# Shaping a minibinder for a stress-response A/B barrel protein

The starting design is an 82-residue minibinder that lays two helices against its target, a stress-response A/B barrel domain-containing protein from Pseudomonadota.

Target sequence: MVRHVVIFSWRPECDAGQIERFKTALCELAHELRALVSIDHGPDLSYRDGNGDYGLVAAFADRAAWDAYQAHPKHKAFVHDFVTPIQASRLTIQFEGVSAA

Starting binder: SNAPSLPQQLTRLRYVIANFRSARERFAAGEISARELRAYFELLQRVLRKVLNRLERVGLGAISEEEQREVAGIVAEVERHA

Backbone model:
């Protein structure tokens, strides 16, 4: 199982309406691509001052599912239409779980 | 580091308070829903919390007296709508 984590930081001028449209579009993308990916996401809870703005955790069955998602036209359109206009930066990681001994 | 500076955090706070004030006017005019207005308020609360957490760590002296009054005014405004 491949995990993909993204921490988004929004542009300072980004408003709540743009963020809500991003959230709705991401929910729709997650539903449409549910055969490839499982996505959980939400705004940062502001427990610390150094945090990003929005978290995303995705799970893929394997590397092939990850590759298909990255190449998928709906994912590319989502990034272009809803992420690029509001994102100041992002930090990403892909990993596999470590078994508890 | 990629963490925002305190001036950047204040700049963002000014955007979100202005957007909240504008959203209140649009709500009163029937142009947006209560759910939409709540989204603007929730973003303001999250951004304000990050500024307050930073100021608690680094001290109020990290910003000017005028900026301190500005933040205090925003805190009071948020408390009136909570």
């Amino acid at each position: 199982m491949v995990r993909h984590v993204v921490i988004f930081s929004w542009r300072p001028e980004c408003d709540a309406g743009q963020i809500e449209r991003f959230k709705t579009a991401l929910c729709e993308l997650a539903h449409e691509l549910r055969a490839l990916v499982s996505i959980d996401h939400g705004p940062d809870l502001s427990y610390r001052d150094g945090n990003g703005d929005y978290g995303l955790v995705a799970a893929f069955a394997d590397r092939a599912a990850w590759d298909a998602y990255q190449a998928h036209p709906k994912h590319k359109a989502f990034v272009h239409d809803f992420v690029t206009p509001i994102q100041a930066s992002r930090l990403t990681i892909q990993f596999e779980g470590v078994s508890a001994a | 580091s990629n963490a925002p500076s305190l001036p950047q955090q204040l700049t963002r706070l000014r955007y979100v308070i202005a957007n909240f004030r504008s959203a209140r006017e649009r709500f009163a005019a029937g142009e947006i829903s209560a759910r939409e207005l709540r989204a603007y308020f929730e973003l303001l609360q999250r951004v304000l919390r990050k500024v307050l957490n930073r100021l608690e760590r680094v001290g109020l002296g990290a910003i000017s007296e005028e900026e301190q009054r500005e933040v205090a005014g925003i805190v009071a405004e948020v408390e009136r709508h909570a």

The binder's first helix meets the target's loop at P12 and E13 and forms a salt bridge to target D53. Its second helix runs from the target's helix at A16, I19 and E20 to an acidic loop spanning target D44 to G52.

All structures and binding outcomes here are computed estimates, and none has been measured. Each design is compared with the baseline, the best so far, which changes only when a design improves on it.

## Across both helices

Problem: Binder N19 grazes target E13, C14 and D15, binder A39 touches target E20, and binder Y40 rests on target D15 and A16. Would N19S/A39R/Y40F change binding?

Solution: Yes, predicted binding is far weaker, and the starting design stays. The variant has no reliable pose, so we cannot trace contacts or blame any one replacement.

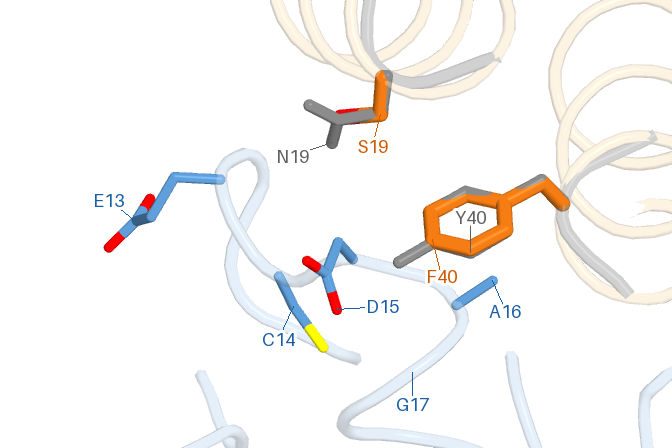
Binder Y40F and N19S are overlaid on the earlier pose near target E13 to G17, with old side chains gray, new ones orange and target residues blue. These views use one predicted model apiece and draw its polar contacts as dashes; the text follows the consensus of the predictions, so the two can differ.

Problem: Binder Q9, in the first helix, only brushes target D49. What does Q9N do to binding?

Solution: It enhances predicted binding and joins the baseline. The shorter N9 has no steady target contact. Binder K50 gains a hydrogen bond to the backbone of target N51, while binder R46 loses its backbone hydrogen bond to target S46, so the benefit may be indirect.

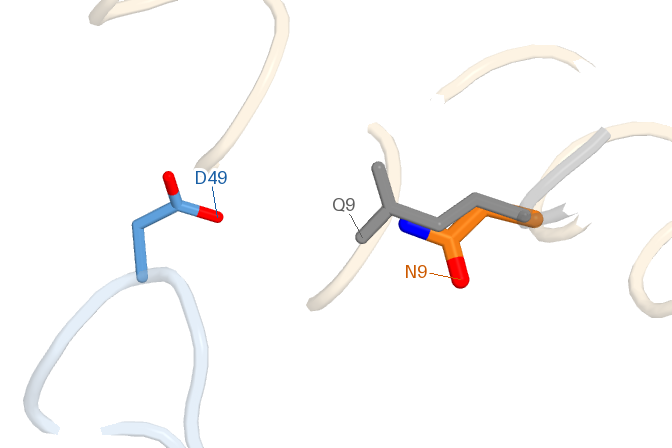
Binder Q9N is shown with target D49.

Problem: Binder R46, in the second helix, leans on target P43. Is the R46W variant a stronger or weaker binder?

Solution: Weaker, as modelled, so it is set aside. W46 hydrogen-bonds to the backbone of target D44 and lies against target D53. Losing a positive charge near these acids may outweigh the new contacts in this setting.

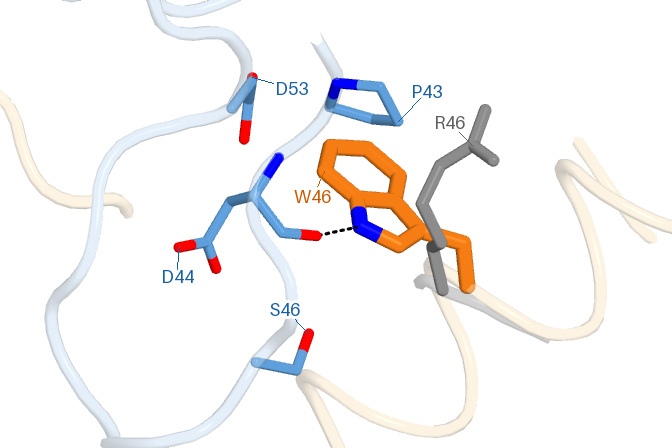
Binder R46W is shown with target P43, D44, S46 and D53.

Problem: Binder A39 sits against E20 on the target's helix. Does A39F cost any binding?

Solution: Yes, the predicted loss is large, and A39 stays. F39 still touches only target E20, which suggests that this spot has little room or use for a bulky ring.

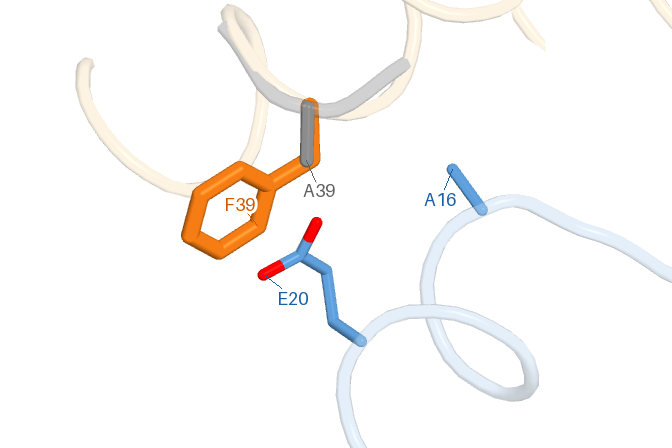
Binder A39F is shown with target A16 and E20.

## Facing the target's loops

Problem: Binder Y15 covers target P12 and E13. Should we expect Y15F to boost binding?

Solution: No, expect essentially no change, and Y15 stays. F15 keeps both contacts, so the hydroxyl appears to contribute little.

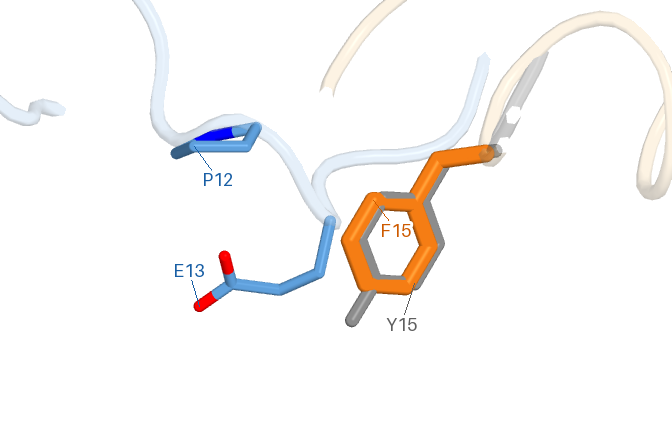
Binder Y15F is shown with target P12 and E13.

Problem: Binder R12 touches target P12 and pairs with target D53. Binder R49 rests on target S46, while binder N53 hydrogen-bonds to that serine's backbone and touches target D49. Is a colleague right that R12N/R49Y/N53M binds more poorly?

Solution: Yes, far more poorly by prediction, so the baseline stands. No dependable pose emerges. Removing two positive charges opposite an acidic surface is a plausible cause, but the three effects cannot be separated.

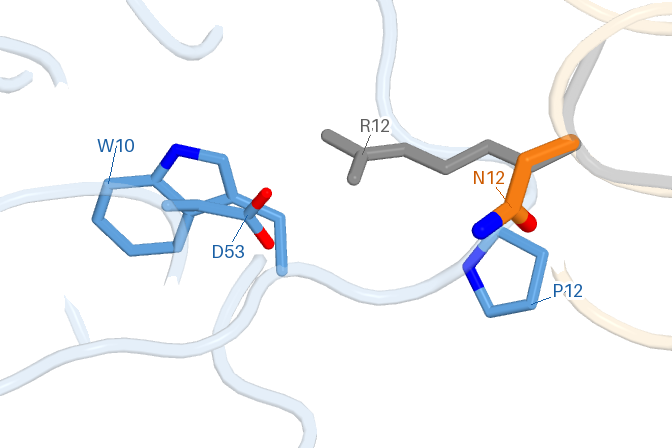
Binder R12N is overlaid on the earlier pose near target W10, P12 and D53.

Problem: Binder R54 lies against target D49 and forms a salt bridge with it. Would R54Y alter binding?

Solution: Yes, computed binding weakens, and R54 stays. Y54 still touches target D49 but cannot pair with its charge, which probably explains the decline. Nearby contacts also shift, with binder K50 losing its bond to target N51.

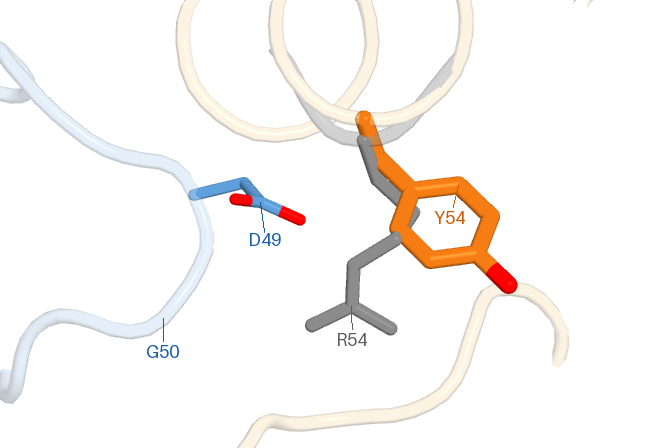
Binder R54Y is shown with target D49 and G50.

Problem: Binder N53 hydrogen-bonds to the backbone of target S46 and touches target D49. What effect does N53L have?

Solution: It strengthens predicted binding and is carried forward. L53 gives up the hydrogen bond and nestles against target S46 and D49. Even a polar loop offers carbon surface, and covering it seems worth more than that bond.

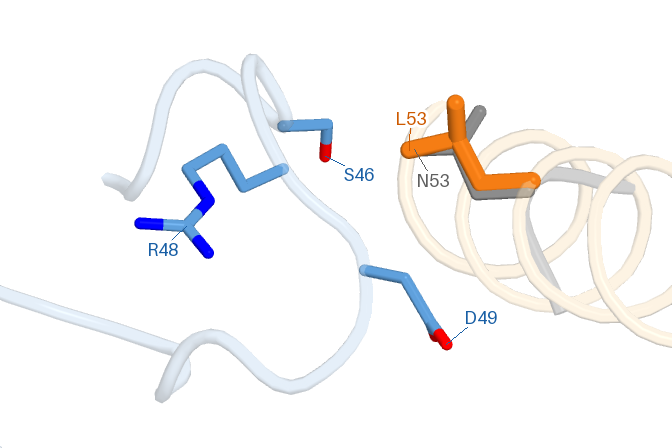
Binder N53L is shown with target S46, R48 and D49.

## Around the middle of the interface

Problem: Binder A39 touches target E20, binder L43 meets target A16 and I19, and binder R46 leans on target P43. Is A39V/L43F/R46W stronger or weaker than the baseline?

Solution: Stronger in the prediction, and all three replacements are kept. V39 reaches target A16 as well as E20, F43 covers target A16 and I19, and W46 again engages target D44 and D53. Binder K50 loses its links to target N51 and D53.

Fuller hydrophobic packing may explain the gain, though no single replacement can claim it. R46W alone hurt an earlier baseline, so either its effect depends on its neighbours or the other two compensate.

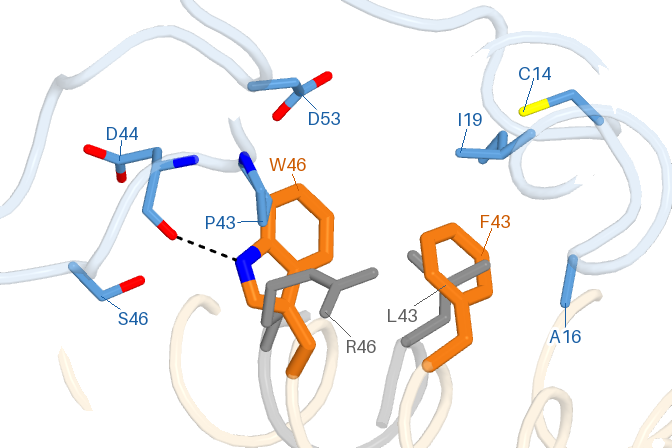
Binder L43F and R46W are shown with target C14, A16, I19, P43, D44, S46 and D53.

Problem: Binder N19 makes only glancing contact with target C14 and D15. Does N19H cost anything?

Solution: No, predicted binding holds about level, and N19 stays. H19 settles against target D15, but this peripheral contact seems to add little.

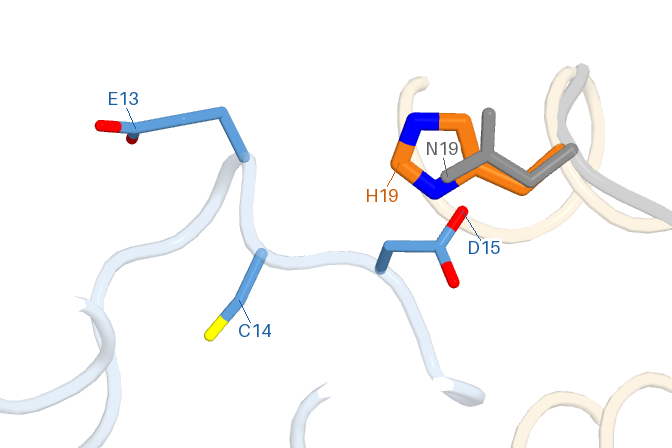
Binder N19H is shown with target E13, C14 and D15.

Problem: Binder R12 rests on target P12 and forms a salt bridge with target D53. Is R12W likely to boost binding?

Solution: No, expect a steep decline, so R12 stays. W12 keeps the P12 contact and hydrogen-bonds to the backbone of target C14, but loses the salt bridge. Binder K50 pairs with target D53 instead, while binder A3 slips off target G50 and binder Y15 off target P12. Arginine's charge and slender shape probably both matter.

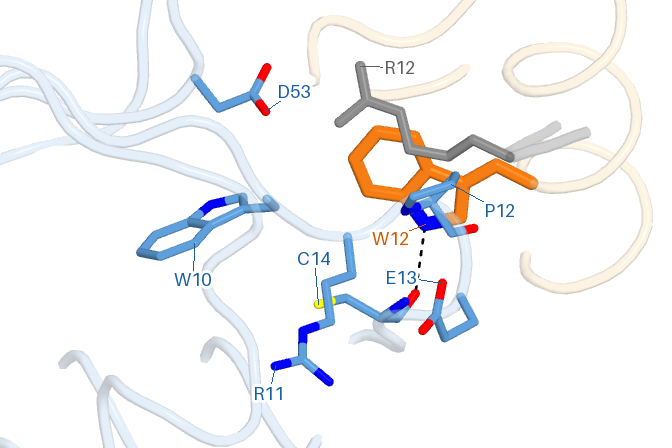
Binder R12W is shown with target W10 to C14 and D53.

Problem: Binder V39 touches target A16 and E20, binder W46 engages target D44 and D53, and binder L53 lies across target S46, R48 and D49. A colleague thinks V39A/W46R/L53N binds more poorly. Is that so?

Solution: Yes, the predicted drop is large, and the baseline is unchanged. A39 touches only target E20, R46 returns to target P43, and N53 trades its packing for the backbone hydrogen bond to target S46. F43 remains, so it evidently cannot sustain the gains alone.

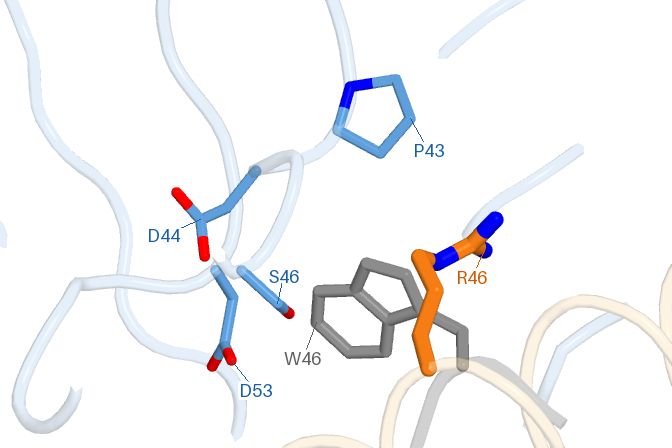
Binder W46R is shown with target P43, D44, S46 and D53.

## The binder's first helix and N-terminus

Problem: Binder V16, in the first helix, has no steady target contact. Would V16T make any difference?

Solution: Yes, modelled binding is stronger, and T16 joins the baseline. Threonine is similar in size and more polar, but it makes no steady target contact either. The contacts do not explain this gain.

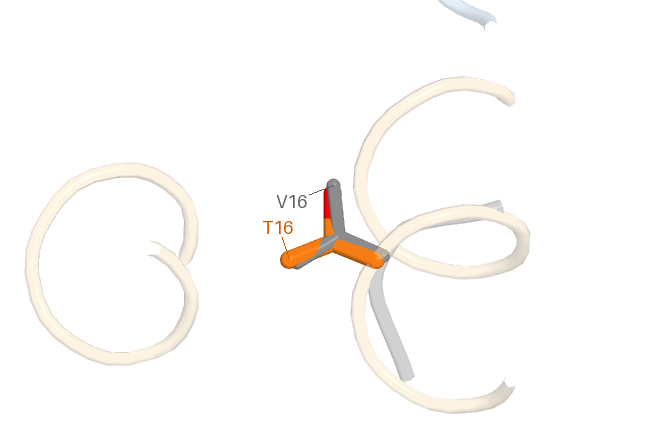
Binder V16T is shown with no target residue close enough to draw.

Problem: Binder N2, in the N-terminal loop, skims target S9 and S89. How does N2Q affect binding?

Solution: Predicted binding is about the same, so N2 stays. Q2 has no lasting contact, suggesting that those light touches matter little.

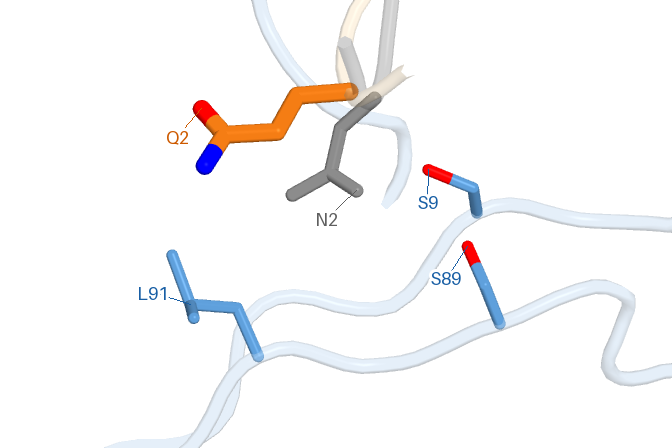
Binder N2Q is shown with target S9, S89 and L91.

## Against the acidic loop

Problem: Binder L53 lies across target S46, R48 and D49. Does L53F make a stronger or weaker binder?

Solution: A weaker one, by prediction, so L53 stays. F53 contacts target Y47, R48 and D49 but leaves S46. The rigid ring probably fits this loop less closely than leucine does.

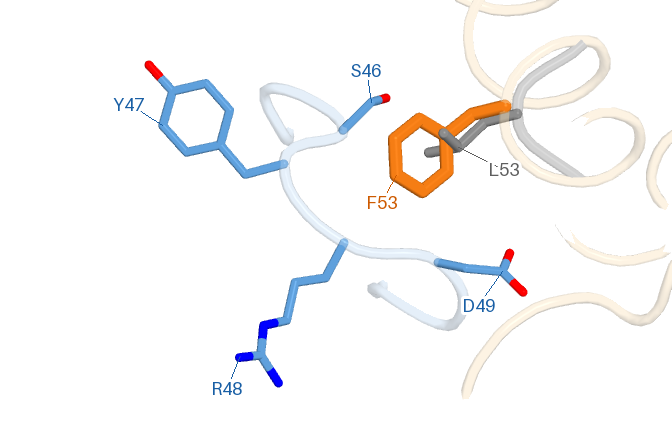
Binder L53F is shown with target S46, Y47, R48 and D49.

Problem: With binder L53 still covering target S46, R48 and D49, does L53Y cost any binding?

Solution: Yes, a great deal of predicted binding is lost, and L53 is retained. Y53 merely grazes target S46, and binder R57 loses its salt bridge to target D49. The longer ring system may push the loop away.

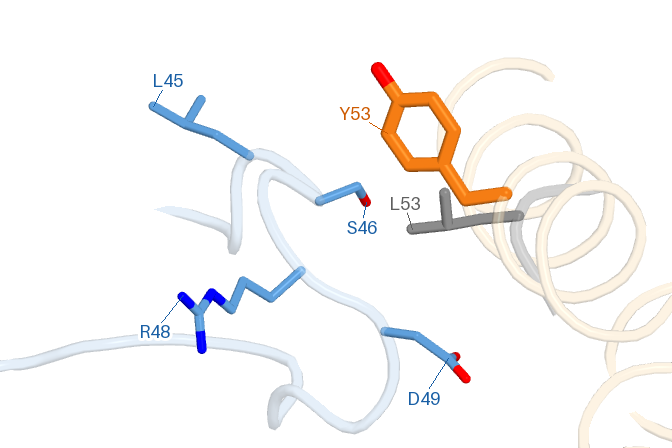
Binder L53Y is shown with target L45, S46, R48 and D49.

## What this target wants

The best design carries Q9N/V16T/A39V/L43F/R46W/N53L. It has a confidently modelled interface and is predicted to bind far better than the starting design.

Final binder: SNAPSLPQNLTRLRYTIANFRSARERFAAGEISARELRVYFEFLQWVLRKVLLRLERVGLGAISEEEQREVAGIVAEVERHA

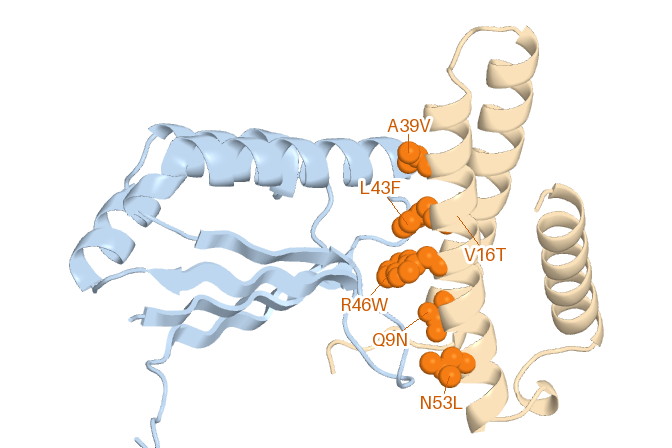
The final complex shows the target in pale blue and the binder in pale orange, with side chains that differ from the start as orange spheres.

The predictions favor positive side chains opposite the target's aspartates. Binder R12 pairs with target D53, binder K50 with target D44, and binder R54 and R57 with target D49. Aromatic replacements for R12 or R54 are best avoided.

Between these charges, the predictions favor hydrophobic side chains of suitable size. Binder V39, F43 and W46 are supported as a set, with the first two on the target's helix and the tryptophan beside target D44 and D53. Binder Y40 also hydrogen-bonds to target D15, though it is never tested alone. At binder position 53, leucine does better than asparagine and both rings tried. Phenylalanine at 39 and tryptophan at 46 each fare poorly as lone replacements.

Either tyrosine or phenylalanine serves at binder position 15, and positions 2 and 19 tolerate the replacements tried singly. The predictions also favor binder N9 and T16, although neither steadily touches the target.